The target is a bacterial flavodoxin-like domain-containing protein.

Target sequence: MKKALVIYNSKTGKTKSFAENISNFLNENNIDAKAVSIIESKNDDVLNADYIFLGCWTSGLFLILQHPEKVWIEFANTLPDLKNKKVGLFTTYKLATGSMFRNMKKHLNGKIDDVLIEIKSRNNKLDTRNSEKILEFIK

Starting minibinder sequence: QSYREIMEAILDALRDVLDATRELLRESGGGSAEARRLARLARQLERLIRRAESGRFTAADFREANRIYAEVYPRV

Folding the sequences together gives this model.
């Protein structure tokens, strides 16, 4: 059975809830998945996973200042090499994500080959569109 | 490079604001003053997106986009 680790950084619980919904959906689709915070994440679990989802709530003001918060950036810098793994990104946001995924990828530079999926939610729910993207990602 | 990345971020954000505005419009019901205001904002966002896509996005457009952002933000 393939393994997935869904690693989140959450401010108000919305990103945690989204991560848990992603994890639950993966388990319903025969992937051994768990959601953990960046604080709870262990490098052994990361290295043992086939799929890695990395997520943070969207921080920033106005149209284009969206970015992950500093503690997520610090976490990203400590991640091991992920080049043999399928990596996805996720975020929660109030109005706009703008540069969020670009900034997340900037801080993963040199550790990943490609981000194969980027999913976002304003309401922490896993909608049909994002569910279909996940199903394609895990094929 | 840097300019292209900034414009891509602006365009992505405008599309998100438009999506949120359209969602609010669907929830508001037809014919209300709120629905008419939201419809007007959606049309303005569509124009701004077309200007960004065509490379005609100006500083005045950016200020208008931020004003619309600020108007929609408390409603979501």
């Amino acid at each position: 059975m393939k393994k997935a680790l869904v690693i989140y950084n959450s401010k108000t619980g919305k990103t945690k809830s989204f991560a848990e919904n992603i994890s639950n959906f993966l388990n319903e689709n025969n992937i051994d998945a768990k959601a953990v915070s960046i604080i709870e994440s262990k490098n052994d679990d990361v290295l043992n996973a086939d799929y890695i989802f990395l997520g943070c709530w969207t921080s920033g003001l106005f149209l284009i200042l969206q970015h992950p918060e500093k503690v997520w950036i610090e976490f990203a810098n400590t991640l091991p090499d992920l080049k043999n793994k399928k990596v996805g990104l996720f975020t929660t946001y109030k109005l706009a994500t703008g540069s969020m995924f670009r900034n997340m990828k900037k801080h993963l530079n040199g550790k990943i080959d490609d981000v194969l999926i980027e999913i976002k939610s304003r309401n922490n729910k896993l909608d049909t569109r994002n569910s279909e993207k996940i199903l394609e990602f895990i094929k | 490079q840097s300019y292209r990345e900034i414009m891509e971020a602006i365009l992505d954000a405008l599309r998100d604001v438009l999506d949120a505005t359209r969602e609010l419009l669907r929830e508001s019901g037809g014919g209300s003053a709120e629905a008419r205001r939201l419809a007007r904002l959606a049309r303005q966002l569509e124009r701004l997106i077309r200007r960004a896509e065509s490379g005609r996005f100006t500083a005045a457009d950016f200020r208008e986009a931020n004003r619309i952002y600020a108007e929609v933000y408390p409603r979501v």

All structures and effects described here are computed predictions, and none comes from a binding measurement.

## Step 1: Asp12Asn

Once Asp12Asn is made in the binder's first helix, the predicted interaction with the target stays about as it is in the starting design. Asp12 only grazes target Gly98 and Arg102, whereas the neutral amide hydrogen-bonds to the Gly98 backbone. Meanwhile, binder Leu14 and Phe62 lose their packing against target Leu63 and Ile64, respectively, which may offset the new bond. The starting design remains the current lead.

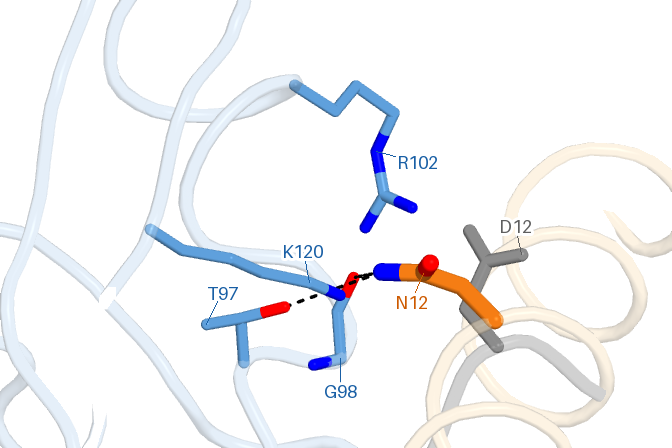
Asp12Asn near target Thr97, Gly98, Arg102 and Lys120, with the old side chain in gray, the new one in orange and target residues in blue. The close-ups each come from a single predicted structure, whose polar contacts are dashed; some don't hold up in repeat predictions, and the text doesn't count them.

## Step 2: Ala9Asp/Asp12Ser

Ala9Asp/Asp12Ser merits a look, because it improves predicted binding. In the first helix, Ala9 rests only on target Ser99, while Asp9 also lies against Gly98 and Arg102 and forms a salt bridge with the arginine. Binder Glu5 gains a bridge to Arg102 too, although Leu14 loosens from target Leu63. Ser12, like the aspartate before it, makes only glancing contact.

Gathering carboxylates around the positively charged arginine is a plausible source of the gain, but the two replacements are not tested separately. Both are carried forward in the current lead.

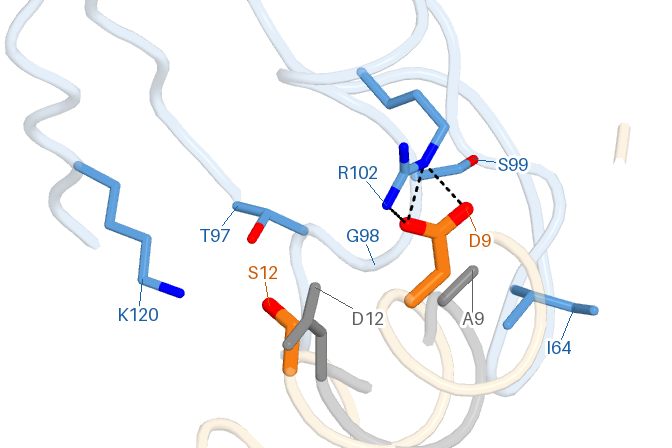
Ala9Asp/Asp12Ser with target Gly98, Ser99, Arg102 and Lys120.

## Step 3: Glu8Ser/Tyr73Lys

There is reason to expect that Glu8Ser/Tyr73Lys makes binding much weaker. Binder Glu8 bridges to target Arg102, but serine holds no steady contact, and neighboring Asp9 stops packing on the arginine. In the third helix, Tyr73 covers target Lys94 and Leu95, whereas lysine keeps only Leu95 and puts a positive charge near Lys94. Either replacement could be responsible, and neither is kept.

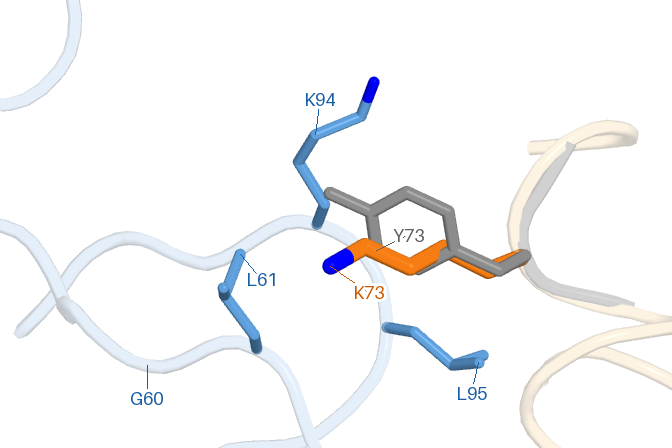
Tyr73Lys with target Leu61, Lys94 and Leu95.

## Step 4: Asn66Tyr

With Asn66Tyr in place, modelled binding is weaker than for the current lead. This third-helix asparagine hydrogen-bonds to the backbone of target Leu63, and tyrosine trades that bond for packing on target Phe62. Farther away, binder Glu5 and Glu8 lose their bridges to target Arg102, and Asp9 its packing there. The bulky ring may shift how the whole binder sits, and it is not retained.

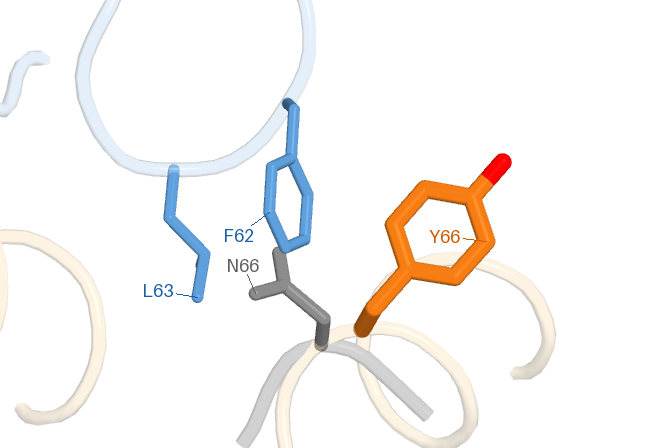
Asn66Tyr with target Phe62 and Leu63.

## Step 5: Ala13Thr/Leu14Thr

Once Ala13Thr/Leu14Thr is made, the predicted interaction is undermined. Thr13 keeps the alanine's contact with target Leu63 and adds Ala96, while Thr14 loses the leucine's light touch on Leu63. Earlier in the same helix, Glu8 loses its bridge to target Arg102, and Asp9 its packing on Gly98 and Arg102. Adjacent beta-branched residues suit a helix poorly and may disturb this stretch. The pair is dropped.

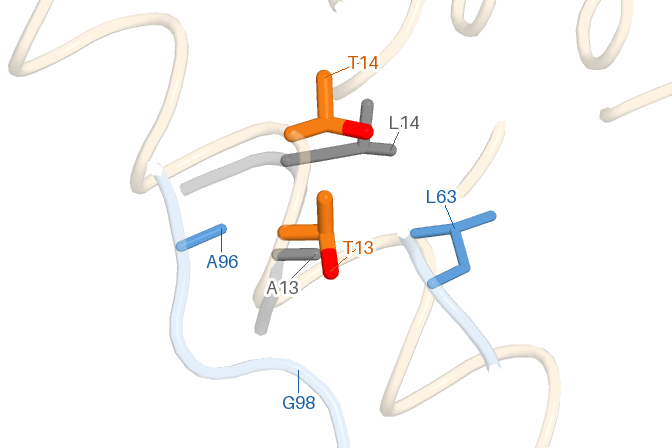
Ala13Thr/Leu14Thr with target Leu63, Ala96 and Gly98.

## Step 6: Ala13Tyr

Ala13Tyr merits a look, because it impairs predicted binding. The alanine's methyl group sits against target Leu63, but the tyrosine lies on Ala96 instead, and binder Asn66 loses its bond to the Leu63 backbone. Together with the threonine variant, this suggests that there is little spare room here. Ala13 stays.

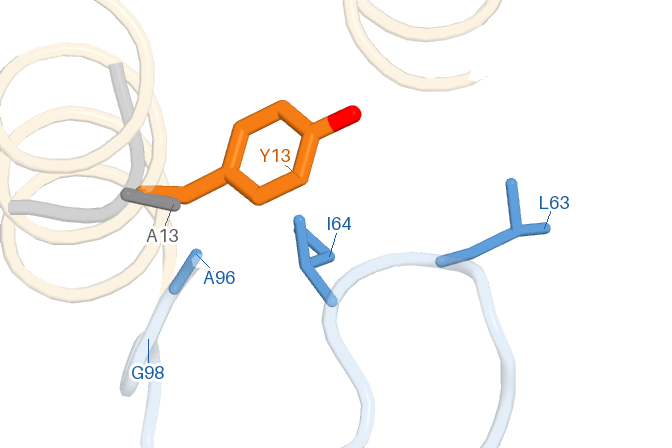
Ala13Tyr with target Leu63, Ile64, Ala96 and Gly98.

## Step 7: Asp9Asn/Leu14Glu

Asp9Asn/Leu14Glu can be expected to make binding much weaker. Asn9 still packs on target Gly98 and Ser99, but offers Arg102 only a hydrogen bond in place of the salt bridge and packing. Glu14 brushes target Leu63 as the leucine does, now bringing a charge beside a hydrophobic side chain. Binder Val76 also loses its packing on target Leu95. The lost charge pair and the added acid may both cost something, and both replacements are set aside.

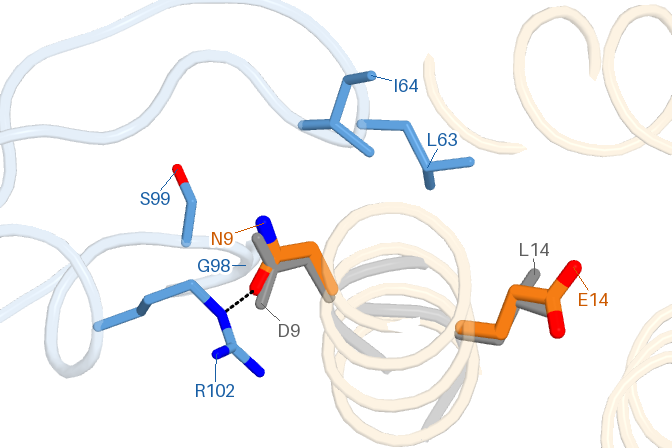
Asp9Asn/Leu14Glu with target Leu63, Gly98, Ser99 and Arg102.

## Step 8: Ala65Gln

With Ala65Gln in place, computed binding is far weaker than for the current lead. Either side chain at this third-helix position only skims target Leu63, so the local contacts do not explain the drop. Elsewhere, binder Phe62 loses its packing on Leu63, and Glu8 and Asp9 loosen from target Arg102, although Asp16 gains a backbone hydrogen bond with target Arg122. The longer side chain may unsettle the binder's placement, and alanine is retained.

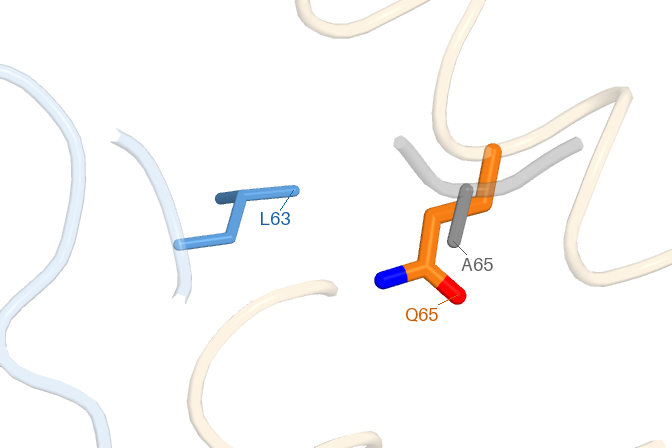
Ala65Gln with target Leu63.

## Step 9: Glu23Thr

Once Glu23Thr is made, the predicted interaction is preserved at about the level of the current lead. Late in the first helix, Glu23 forms a salt bridge with target Arg122, whereas threonine makes no lasting contact. Binder Asp16 picks up a backbone hydrogen bond with that arginine, so the bridge appears either dispensable or compensated. The current lead keeps Glu23.

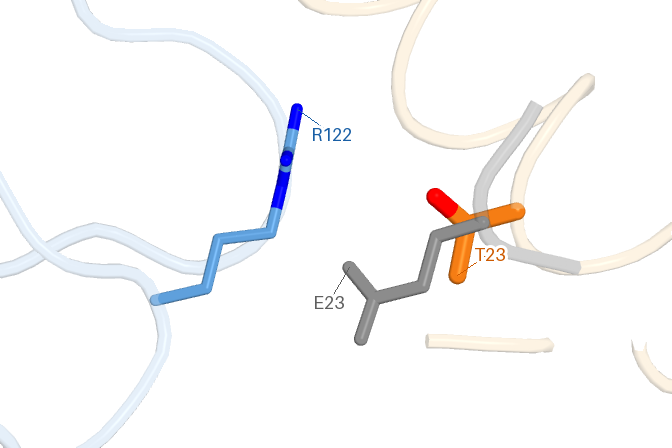
Glu23Thr with target Arg122.

## Step 10: Asp16Glu/Ala20Val

Asp16Glu/Ala20Val merits a look, because it impairs modelled binding. Asp16, midway along the first helix, packs on target Tyr93 and Ala96, hydrogen-bonds to the side chain and backbone of Thr97, and bridges to Lys120. Glutamate keeps these polar links and adds a bond to the Gly98 backbone, but its packing shifts from Tyr93 to Thr97. Val20 presses on target Leu95 and Arg122, which alanine only approaches.

Binder Leu14 regains packing on target Leu63, while Val76 loses it on Leu95. The larger side chains may crowd a site that already fits, so neither is adopted.

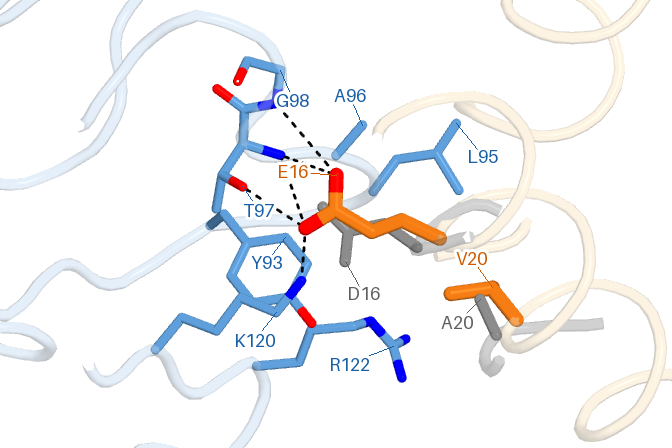
Asp16Glu/Ala20Val with target Tyr93, Leu95, Thr97, Lys120 and Arg122.

## Step 11: Ser12Glu/Tyr73Trp

There is reason to expect that Ser12Glu/Tyr73Trp makes binding neither stronger nor weaker. Glu12 turns the serine's marginal contact with target Lys120 into a salt bridge. Trp73 retains the tyrosine's packing on target Lys94 and Leu95, extends to Leu61, and adds a backbone hydrogen bond with Lys94. These additions bring no net predicted benefit, and the current lead is unchanged.

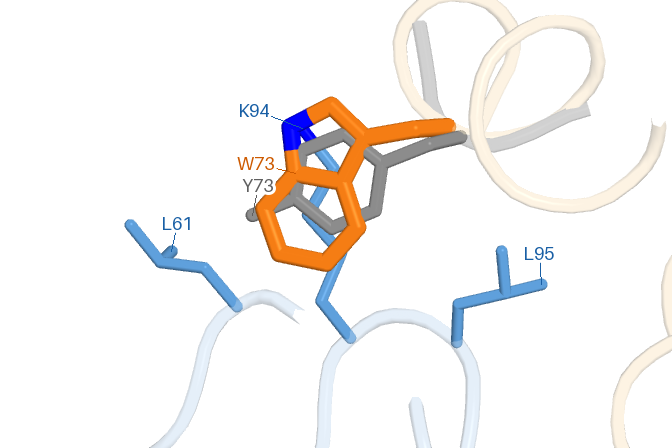
Tyr73Trp with target Leu61, Lys94 and Leu95.

## Step 12: Tyr73Met

With Tyr73Met in place, predicted binding is about the same as for the current lead. Methionine lies on target Lys94 and Leu95 just as tyrosine does. Read alongside the tryptophan and lysine variants, this suggests that a large, uncharged side chain serves here, with or without a ring. Tyr73 remains.

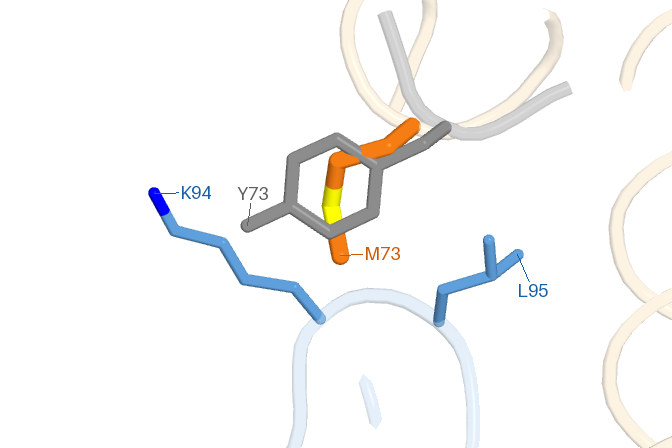
Tyr73Met with target Lys94 and Leu95.

## Step 13: Leu14Met/Tyr69Met

Once Leu14Met/Tyr69Met is made, the computed interaction is weakened. Met14, like leucine, has only slight contact with target Leu63. In the third helix, Met69 keeps the tyrosine's packing on target Phe62, Leu63 and Leu95 and adds Leu61, while binder Asn66 loses its bond to the Leu63 backbone. A rigid ring may fill this hydrophobic site better than a flexible chain, though Met14 could also contribute. Neither is kept.

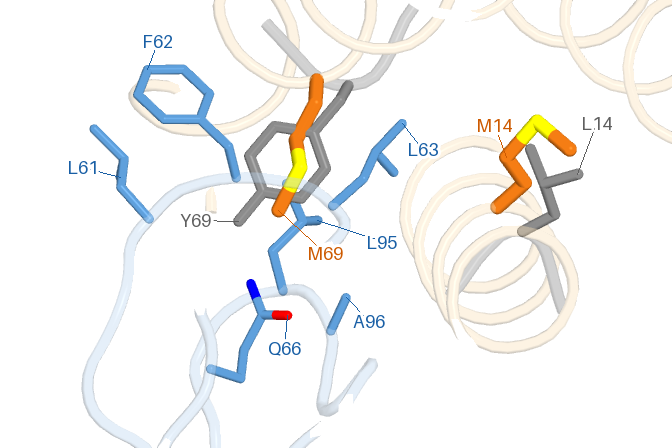
Leu14Met/Tyr69Met with target Leu61, Phe62, Leu63 and Leu95.

## Step 14: Ser12Asn/Asn66Gln

Ser12Asn/Asn66Gln merits a look, because it leaves predicted binding essentially unmoved. Asn12 stays at the fringe of target Gly98 and Lys120, much like serine. Gln66 preserves the hydrogen bond to the target Leu63 backbone and adds packing on target Phe62. A slender amide seems to fit where the tyrosine ring is poorly tolerated, but the current lead stands.

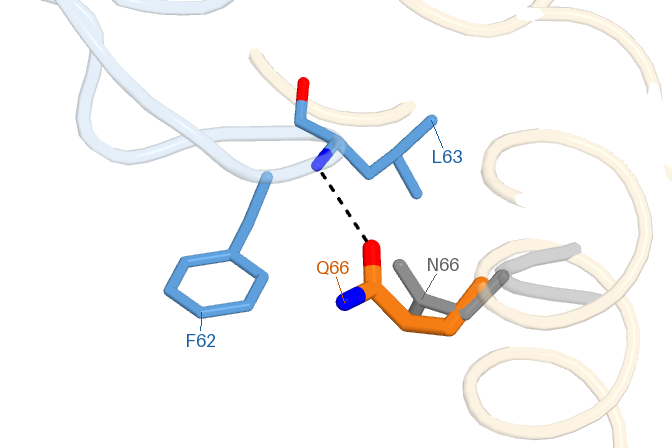
Asn66Gln with target Phe62 and Leu63.

## Step 15: Asp9Glu

Asp9Glu is expected to make binding weaker. Glutamate keeps the bridge to target Arg102 and the packing on Ser99 and Arg102, but leaves Gly98. Binder Glu5 and Glu8 both lose their bridges to the arginine, while Gln1 gains a hydrogen bond to it. Length evidently matters as well as charge, perhaps because the shorter aspartate lets neighboring acids share the arginine. Asp9 stays.

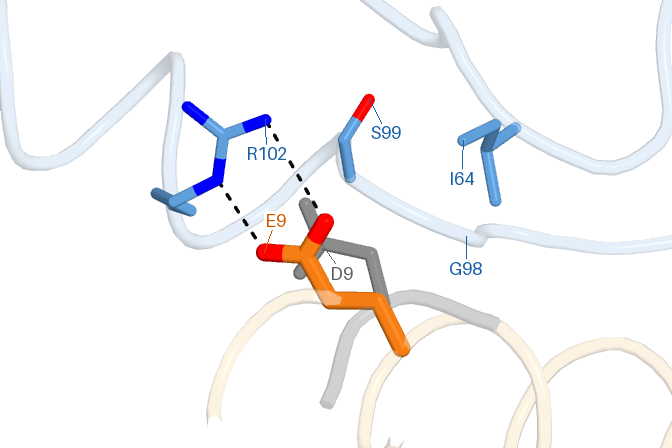
Asp9Glu with target Gly98, Ser99 and Arg102.

## Step 16: Ser12Gln

With Ser12Gln in place, modelled binding is weaker than for the current lead. Both side chains make only faint contact with target Thr97, Gly98 and Lys120, leaving the decline unexplained. Size alone is an unlikely cause, since the similarly long glutamate is tolerated alongside Tyr73Trp. Ser12 is retained.

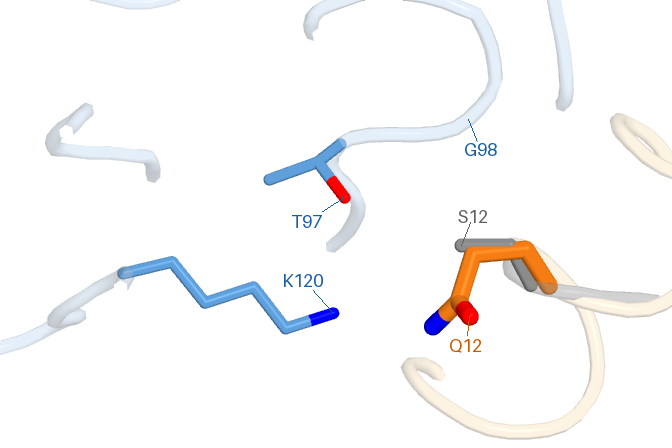
Ser12Gln with target Thr97, Gly98 and Lys120.

## Step 17: Glu5Asp/Asn66Ser

Once Glu5Asp/Asn66Ser is made, the predicted interaction holds at about the current lead's level. Near the start of the first helix, Asp5 still packs on target Arg102 but no longer bridges to it, and binder Asp9 loses its packing there. Ser66 gives up the hydrogen bond to target Leu63 and only brushes that residue. Neither the Glu5 bridge nor the Asn66 bond thus appears essential. The pair is not carried forward.

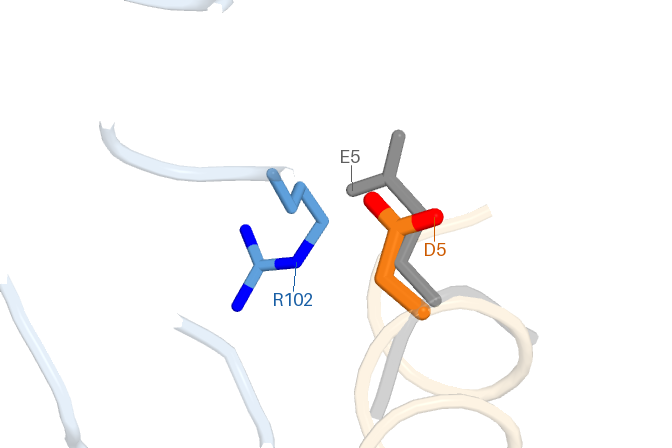
Glu5Asp with target Arg102.

## Step 18: Phe62His

Phe62His merits a look, because it improves predicted binding. The binder's Phe62, in the third helix, packs on target Leu63 and Ile64, which the smaller, more polar histidine touches only lightly. Binder Asn66 loses its bond to the Leu63 backbone, while Tyr73 gains packing on target Leu61. The local contacts do not account for the gain, though a smaller ring may let the helix settle differently. His62 joins the current lead.

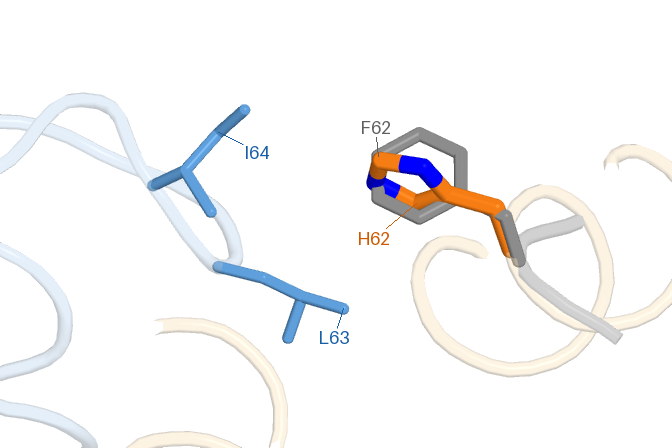
Phe62His with target Leu63 and Ile64.

## Step 19: Glu8Arg

There is reason to expect that Glu8Arg makes binding weaker. The glutamate's bridge to target Arg102 disappears, and the new arginine finds no stable partner. Binder Gln1 loses its packing on Arg102, and Glu5 both its bridge and its backbone hydrogen bond. Loss of the acid, possibly compounded by repulsion between the arginines, is the likely cause and also fits the Glu8Ser variant. Glu8 is kept.

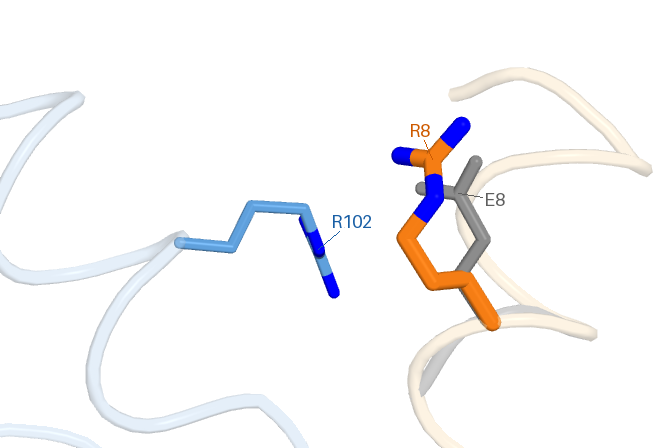
Glu8Arg with target Arg102.

## Final design and target preferences

The best design overall carries Ala9Asp/Asp12Ser/Phe62His. It is predicted to bind far better than the starting design, with a confidently modelled interface.

Final sequence: QSYREIMEDILSALRDVLDATRELLRESGGGSAEARRLARLARQLERLIRRAESGRFTAADHREANRIYAEVYPRV

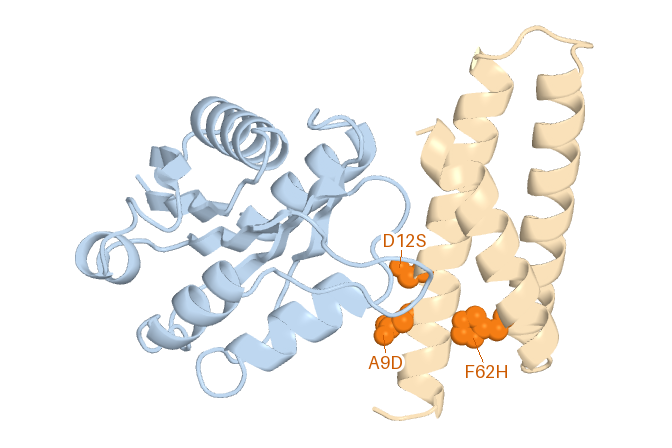
The final complex, with the target in pale blue, the binder in pale orange and side chains that differ from the start as orange spheres.

The predictions favor an acidic first helix facing target Arg102, with aspartate at binder position 9 and glutamate at 8, supported by the more adaptable position 5. Asp16 engages target Thr97 and Lys120 in both the starting and final designs, whereas the bridge from binder Glu23 to target Arg122 appears optional.

Against the target's hydrophobic loop residues Leu61, Phe62, Leu63, Ile64 and Leu95, the favored binder presents Ile10, Ala13, Val17, Tyr69, Val72 and Val76, although only positions 13 and 69 among these are varied. Binder position 73 accepts tyrosine, tryptophan or methionine over target Lys94 and Leu95. Histidine is preferred to phenylalanine at binder position 62, and asparagine, glutamine or serine is tolerated at 66.

The predictions argue against removing the negative charge at binder position 8 or 9, lengthening Asp9, enlarging Ala13 or Ala65, and placing tyrosine at 66 or glutamine at 12. Lysine at 73, methionine at 69, replacements of Leu14 and larger residues at 16 and 20 are also disfavored, though only as parts of pairs. Extra contacts alone do not reliably improve predicted binding, and designs that disrupt the acids around target Arg102 usually fare worse.